# Substitutions in a minibinder directed at a DoxX family protein

The surface covered by the binder is a largely helical, hydrophobic face of a DoxX family protein from the Terrabacteria group, where aromatic side chains lie among aliphatic ones. The binder is a 94-residue design with three helices. All structures and changes in binding described here come from computation, not from measurement.

Target sequence: MKSHGLLVLRLVIGGIFAIHGYPKLFGGEGKGAALSETTRKAMGQHFVGAMDGGGIANVTGMMQSLEMPNPPTMAWLLALGEFAGGIALVLGWKTRPVALGLAFSQLVAIDKVHKQDGLVGGYEFNATLVGASVALAIAGPGKIAVD

Starting binder sequence: SSKETEKKQIELIKKPAAMLQKATNIIVDNAPKYSKELLEIIVEFFTDLTKHSKALVEEAKKAGAPPEILEILKENLEDAEEALEKLKEELEKR

In silico complex, binder last:
């Protein structure tokens, strides 16, 4: 029972992280607009906007505006870490350290980007991801894991 | 120094890049177990992934990315291209 619940949690959270990492790596001006109609419908307008505003150059600019150390390195780490980390969670590979790293990334996002918006309609999604990721880090990957 | 920053950047990138290669291999190795519908979704995903990875390599090259980073990106692109071909072959069996 607990192992099946962890599997479900891992698949959902891992998928969400991978989807959020994708525009950071592969996005850029015009790339949201170039998405197929099928993709736009399936992923939604916020994903289209993330693709248009994404890419390492834009993520680096965001890191600079947030006064993060070594913005280009942080941009690559965030983008690849979310994408690869999300996929690793889906597969159940290196679940505990990956979940901890992703939880930390969401705490940083709350602190640097979202907390001024308040909980409801602001950082509640990030807080949920923190809780879910910490749960995976403590409890492990559950069923059907590469680990 | 600029060289030390570049080395740190390359070392940080190597782990996620290796994770992506491993994930790709797992997906391809398990392709015979997927339903036709799931395999179609995965083929479409890898089609888009290879397209966007090709663009990423070109953009990184134009931006003057270090050769070591370009090589890592090219290797991941080649892995994705090979995976796409294998996944299409599996789909054709259905």
């Amino acid at each position: 029972m607990k192992s099946h619940g962890l599997l479900v949690l891992r698949l959902v959270i891992g998928g969400i992280f991978a989807i959020h990492g994708y525009p950071k790596l592969f996005g850029g001006e015009g790339k949201g607009a170039a998405l197929s109609e099928t993709t736009r419908k399936a992923m939604g307008q916020h994903f289209v906007g993330a693709m248009d505003g994404g890419g390492i150059a834009n993520v680096t600019g965001m890191m600079q505006s947030l006064e993060m150390p070594n913005p280009p390195t942080m941009a690559w780490l965030l983008a690849l870490g979310e994408f690869a980390g999300g996929i690793a969670l889906v597969l159940g590979w290196k679940t505990r350290p990956v979940a901890l790293g992703l939880a930390f990334s969401q705490l940083v996002a709350i602190d640097k980007v979202h907390k001024q918006d308040g909980l409801v309609g602001g950082y509640e999604f990030n807080a949920t991801l923190v809780g879910a990721s910490v749960a995976l880090a403590i409890a492990g990957p559950g069923k059907i894991a590469v680990d | 120094s600029s060289k030390e920053t570049e080395k740190k950047q390359i070392e940080l990138i190597k782990k996620p890049a290796a994770m992506l290669q491993k994930a790709t291999n797992i997906i391809v190795d398990n392709a015979p177990k997927y339903s036709k519908e799931l395999l179609e979704i995965i083929v479409e995903f890898f089609t888009d992934l290879t397209k966007h990875s090709k663009a990423l390599v070109e953009e990184a090259k134009k931006a003057g990315a270090p050769p070591e980073i370009l090589e890592i990106l090219k290797e991941n692109l080649e892995d994705a291209e090979e995976a796409l071909e294998k996944l299409k072959e599996e789909l054709e069996k259905r």

A script chooses the substitutions, which are always in the binder. Each candidate is built on, and compared with, the current lead, initially the starting design.

## 1. Phe45Ile/Asp48Ala

In binder helix 2, Phe45 rests against target Tyr22, while Asp48 only grazes target Tyr22 and Thr39. The predicted change in binding is a large decrease, and the candidate is dropped. It cannot be placed reliably on the target. Losing the broad phenyl ring may weaken the packing, but the two effects cannot be separated.

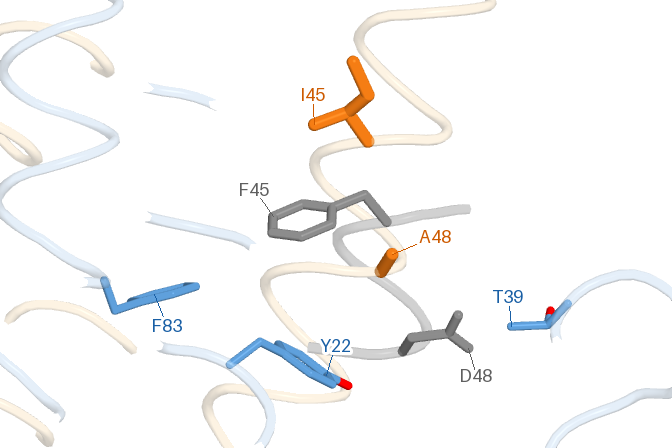
Phe45Ile/Asp48Ala near target Tyr22, Thr39 and Phe83, with old side chains in gray, new ones in orange and target residues in blue. These views use one predicted model apiece and draw its polar contacts as dashes; some don't hold up in repeat predictions, and the text doesn't count them.

## 2. Gln9His/Leu56Ile/Leu73Ala

Gln9, in helix 1, brushes target Pro72 and Thr73. Leu56, in helix 2, lies against target Phe26, and Leu73, in helix 3, against target Trp76. The expected effect on affinity is strongly detrimental, so the lead stands. No dependable bound structure emerges. Isoleucine branches closer to the backbone than leucine and alanine is much shorter, so either could fit its aromatic partner less well.

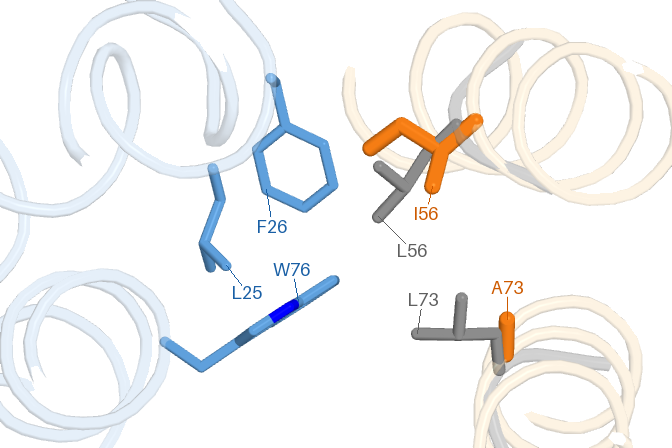
Leu56Ile and Leu73Ala, overlaid on the earlier design's pose, with target Leu25, Phe26 and Trp76.

## 3. Gln9Val/Leu49Arg/His52Trp

Gln9 is marginal to the interface, whereas Leu49 and His52 of helix 2 both contact target Phe26, and His52 also hydrogen-bonds to target Tyr22. Against the current lead, this candidate is predicted to be a much poorer binder and is set aside. Its position on the target is uncertain. Arginine would bring charge to a nonpolar contact and tryptophan could crowd it, though neither is tested alone.

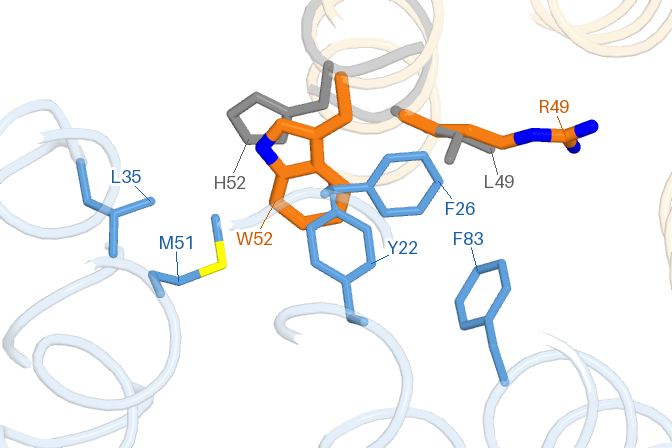
His52Trp and Leu49Arg, overlaid on the earlier design's pose, with target Tyr22, Phe26 and Phe83.

## 4. Gln9Asn/Lys22Val/Ile26Tyr

Along helix 1, Gln9 skims target Pro72 and Thr73, Lys22 lies against target Trp93, and Ile26 meets target Leu91. Introducing these substitutions lowers the predicted affinity, and they are not kept. No binding mode is well defined. Valine may lack the reach of lysine's aliphatic stem, or tyrosine may fit poorly beside the target's leucine.

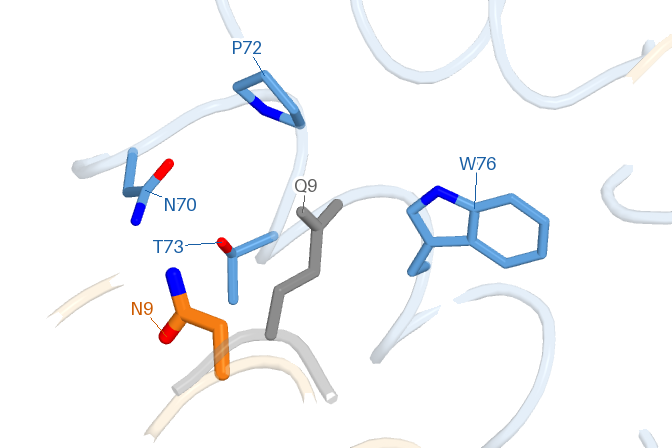
Gln9Asn, overlaid on the earlier design's pose, with target Asn70, Pro72, Thr73 and Trp76.

## 5. Asp48Tyr/Leu56Gln

Asp48 sits at the fringe of target Tyr22 and Thr39, and Leu56 contacts target Phe26. The modelled interface is likely much worse than that of the current lead, which is retained. The candidate has no trustworthy placement. A polar amide is plausibly a poor partner for the phenyl ring, although the added bulk at binder position 48 may also matter.

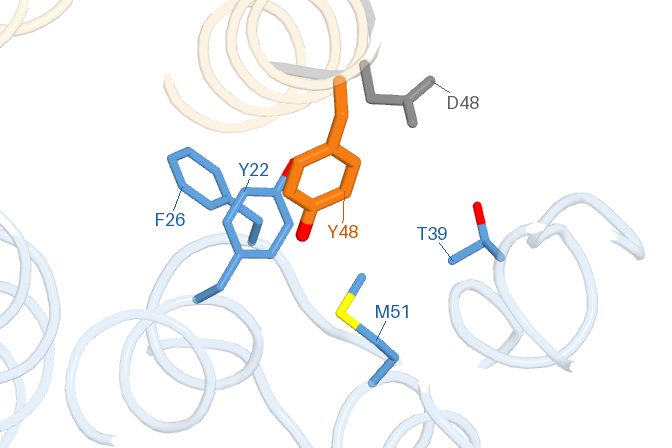
Asp48Tyr, overlaid on the earlier design's pose, with target Tyr22, Phe26, Thr39 and Met51.

## 6. Thr5Ile/His52Leu

Thr5, early in helix 1, has no lasting target contact. His52 hydrogen-bonds to target Tyr22 and leans on target Phe26. The predicted change in binding is essentially none, and the lead is unchanged.

Leu52 packs against both rings without the hydrogen bond, and Ile5 reaches target Pro69. Binder Ser2 now hydrogen-bonds to target Asn70, which binder Glu6 also touches. The histidine's bond thus appears dispensable, at least when new contacts may compensate.

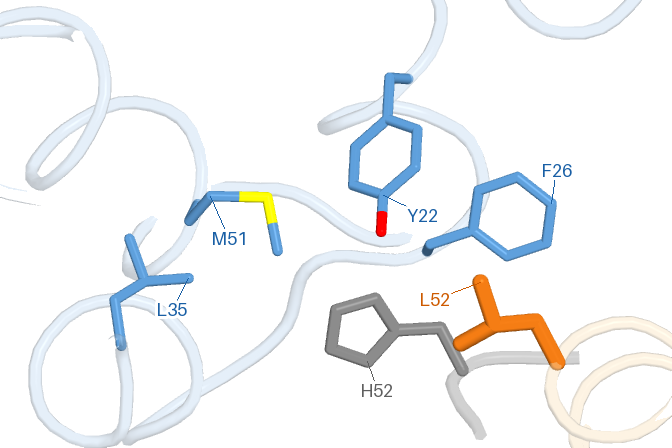
His52Leu with target Tyr22, Phe26, Leu35 and Met51.

## 7. Leu56Asn

Only Leu56, the helix 2 residue against target Phe26, is replaced. The expected effect on affinity is detrimental, and the substitution is discarded. Although no reliable complex is obtained, the loss can be assigned to this position. Asparagine resembles leucine in shape but is polar, suggesting that the site prefers a hydrocarbon surface.

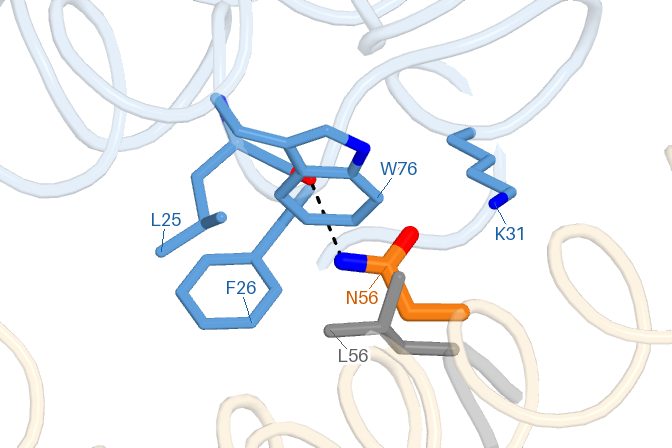
Leu56Asn with target Leu25, Phe26, Lys31 and Trp76.

## 8. Leu56Ala

The same leucine against target Phe26 is shortened to a methyl group. Relative to the current lead, the result is predicted to be a poorer binder and is not adopted. Its docking is again uncertain. Since alanine is nonpolar, the site probably requires leucine's reach as well as its hydrophobicity.

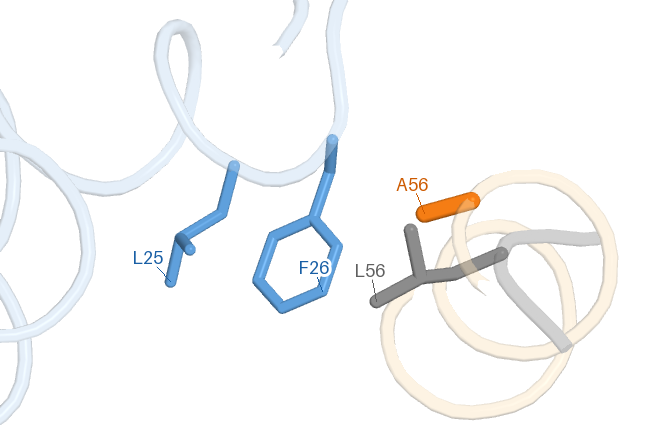
Leu56Ala with target Leu25 and Phe26.

## 9. Ile13Lys/Lys22Met/Leu73Glu

Ile13 of helix 1 contacts target Trp76 and Leu80, Lys22 contacts target Trp93, and Leu73 of helix 3 also meets target Trp76. Introducing the set sharply decreases the predicted affinity, leaving the lead in place. No convincing bound arrangement is found. Placing charges beside the target's Trp76 may carry a desolvation cost, while the methionine's contribution is unknown.

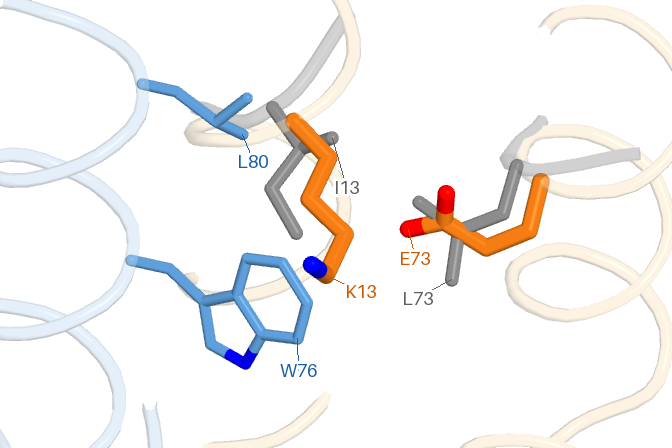
Ile13Lys and Leu73Glu, overlaid on the earlier design's pose, with target Trp76 and Leu80.

## 10. Ala23Asn

Ala23, in helix 1, makes only glancing contact with target Ile87 and Leu91. The modelled interface is likely far better than that of the current lead, and this candidate becomes the lead.

Asn23 hydrogen-bonds to the backbone of target Ala84 and to target Trp93, and nestles against target Ile87, Ala88 and Leu91. Elsewhere, binder Gln9 packs and hydrogen-bonds with target Asn70, and binder Pro16 reaches target Leu77. The amide probably suits this hydrophobic setting because it fills space while finding polar partners, which may seat the whole helix more firmly.

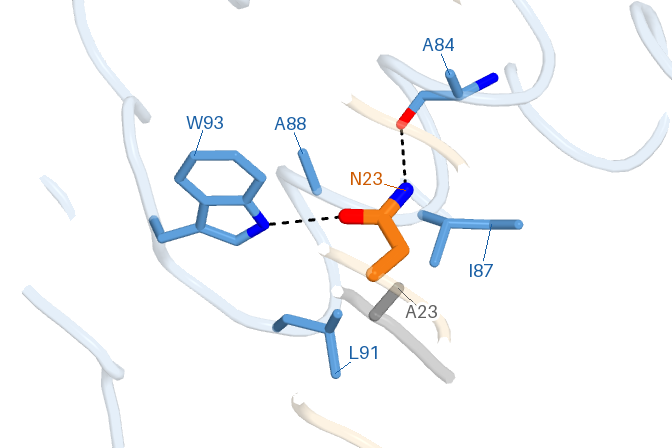
Ala23Asn with target Ala84, Ile87, Ala88, Leu91 and Trp93.

## 11. Ile13Met/Leu56Asn

In the lead carrying Asn23, Ile13 contacts target Thr73 and Trp76, and Leu56 contacts target Leu25, Phe26 and Trp76. The predicted change in binding is a large decrease, and the pair is rejected.

Met13 retains only target Trp76, while Asn56 exchanges its packing for a hydrogen bond to the backbone of target Leu25. Binder Pro16 loses target Leu77, and binder Ile69 loses target Trp76. As candidate 7 also suggests, asparagine seems a poor replacement here, even with a hydrogen bond; the methionine may add to the loss.

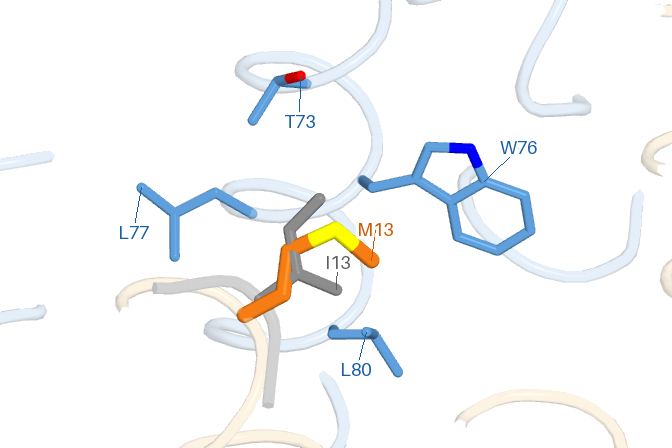
Ile13Met with target Thr73, Trp76, Leu77 and Leu80.

## 12. Glu44Asp/Lys51Ile/Ala65Met

Glu44 and Lys51 lie in helix 2 and Ala65 in the following loop, and none touches the target consistently. The expected effect on affinity is beneficial, and all three substitutions are carried forward.

Met65 now lies against target Trp76, whereas Asp44 and Ile51 still lack steady contacts. A flexible thioether side chain suits an indole ring and offers the most visible explanation, but indirect effects of the other substitutions cannot be excluded.

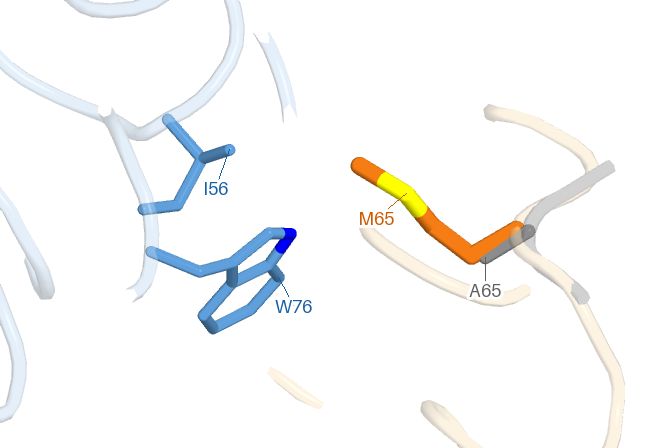
Ala65Met with target Ile56 and Trp76.

## 13. Phe45Tyr

In the current lead, Phe45 of helix 2 rests against target Phe83. With a hydroxyl added, the candidate is predicted to be a poorer binder, so phenylalanine stays. Tyr45 meets the same target ring, and the contacts do not explain the decline. An unpaired hydroxyl in nonpolar surroundings is one possibility.

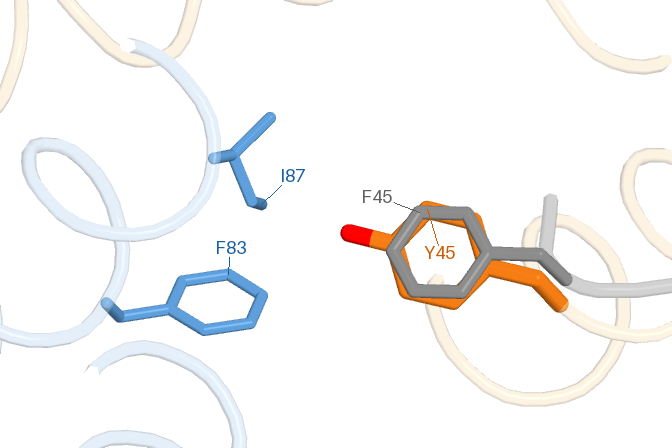
Phe45Tyr with target Phe83 and Ile87.

## 14. Leu49Ala/Glu59His

In helix 2, Leu49 contacts target Phe26 and Phe83, and Glu59 forms a salt bridge with target Lys31. Introducing the pair greatly reduces the predicted affinity, and the lead is kept. The complex cannot be modelled with confidence. Alanine could leave a gap between the rings and histidine lacks glutamate's negative charge, so either may be responsible.

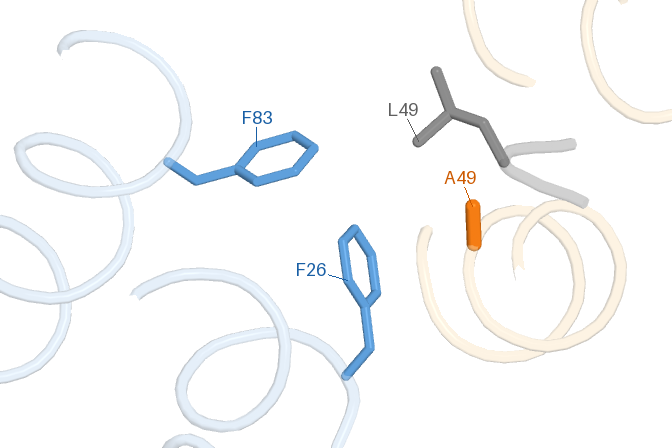
Leu49Ala with target Phe26 and Phe83.

## 15. Ala63Met

Ala63, near the end of helix 2, has no persistent target contact. The modelled interface is likely worse than that of the current lead, and alanine is retained. Met63 reaches target Ile56, but the salt bridge between binder Glu59 and target Lys31 disappears. The added bulk may displace this end of the helix, costing more than the new contact provides.

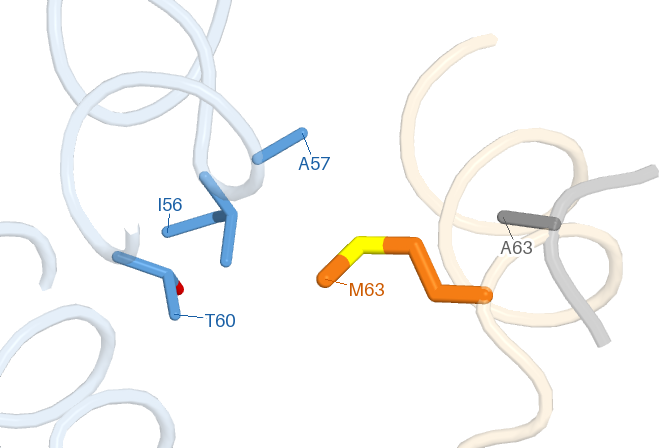
Ala63Met with target Ile56, Ala57 and Thr60.

## 16. Asn30Arg/Asn76Ile

Neither Asn30 in helix 1 nor Asn76 in helix 3 engages the target steadily. The predicted change in binding is an increase, and both substitutions enter the lead.

Arg30 grazes target Leu91, Ile144, Ala145 and Val146, and Ile76 lightly touches target Leu80. Such faint contacts do not clearly account for the gain. Both residues favor helices more than asparagine does, so stabilization of the binder may contribute.

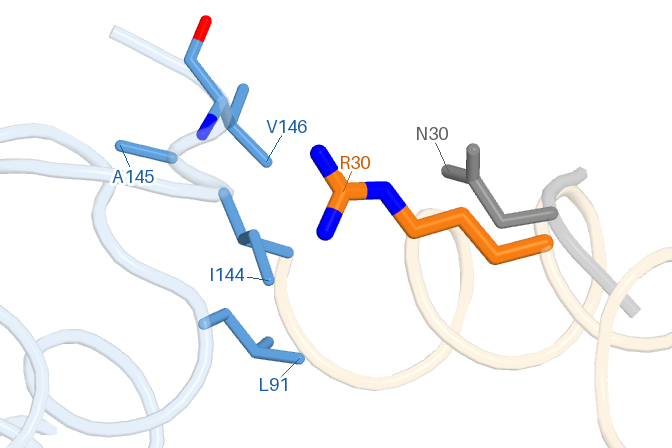
Asn30Arg with target Leu91, Ile144, Ala145 and Val146.

## 17. Ser2Asn/His52Phe

Ser2, at the start of helix 1, has no stable target contact. His52 packs against target Tyr22 and Phe26 and hydrogen-bonds to the former. The expected effect on affinity is strongly detrimental, and the candidate is dropped. It has no reliable position on the target. Because leucine is tolerated in candidate 6, a poorly fitting larger ring may matter more than the missing hydrogen bond, though Ser2Asn could contribute.

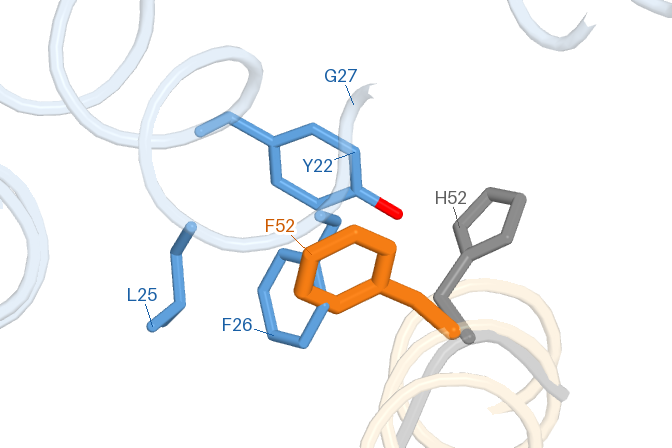
His52Phe, overlaid on the earlier design's pose, with target Tyr22, Leu25, Phe26 and Gly27.

## Final design and preferences of the target

The best design overall is candidate 16, which carries Ala23Asn/Asn30Arg/Glu44Asp/Lys51Ile/Ala65Met/Asn76Ile. It is predicted to bind far better than the starting design, and its interface is modelled with confidence.

Final binder sequence: SSKETEKKQIELIKKPAAMLQKNTNIIVDRAPKYSKELLEIIVDFFTDLTIHSKALVEEAKKAGMPPEILEILKEILEDAEEALEKLKEELEKR

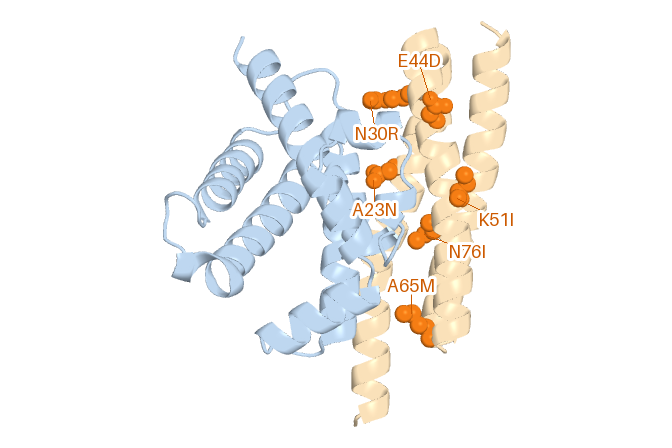
The whole final complex, with the target in pale blue, the binder in pale orange and side chains that differ from the start as orange spheres.

The predictions favor broad hydrophobic packing with a few well-placed polar groups. In helix 1, binder Leu12, Pro16, Met19, Leu20, Ile26 and Ile27 cover the nonpolar surface that includes target Leu77, Leu80, Phe83, Ala84, Leu91 and Trp93. The clearest single gain comes from a small amide at binder position 23, bonding to the backbone of target Ala84 and to target Trp93. At the edges, binder Gln9 hydrogen-bonds to target Asn70 and Thr73, and binder Glu59 pairs with target Lys31.

Around target Tyr22, Leu25, Phe26 and Phe83, the models favor phenylalanine at binder position 45, leucine at 49 and 56, and a moderately sized residue such as histidine at 52. Target Trp76 is best served by nonpolar side chains, here binder Ile13, Met65, Ile69 and Leu73.

Single substitutions argue against shrinking Leu56 or making it polar, adding a hydroxyl to Phe45, or extending Ala63 to methionine. Less certainly, because the evidence comes from combinations, the predictions disfavor charges at binder positions 13, 49 and 73, larger rings at 52, and loss of the acid at 59.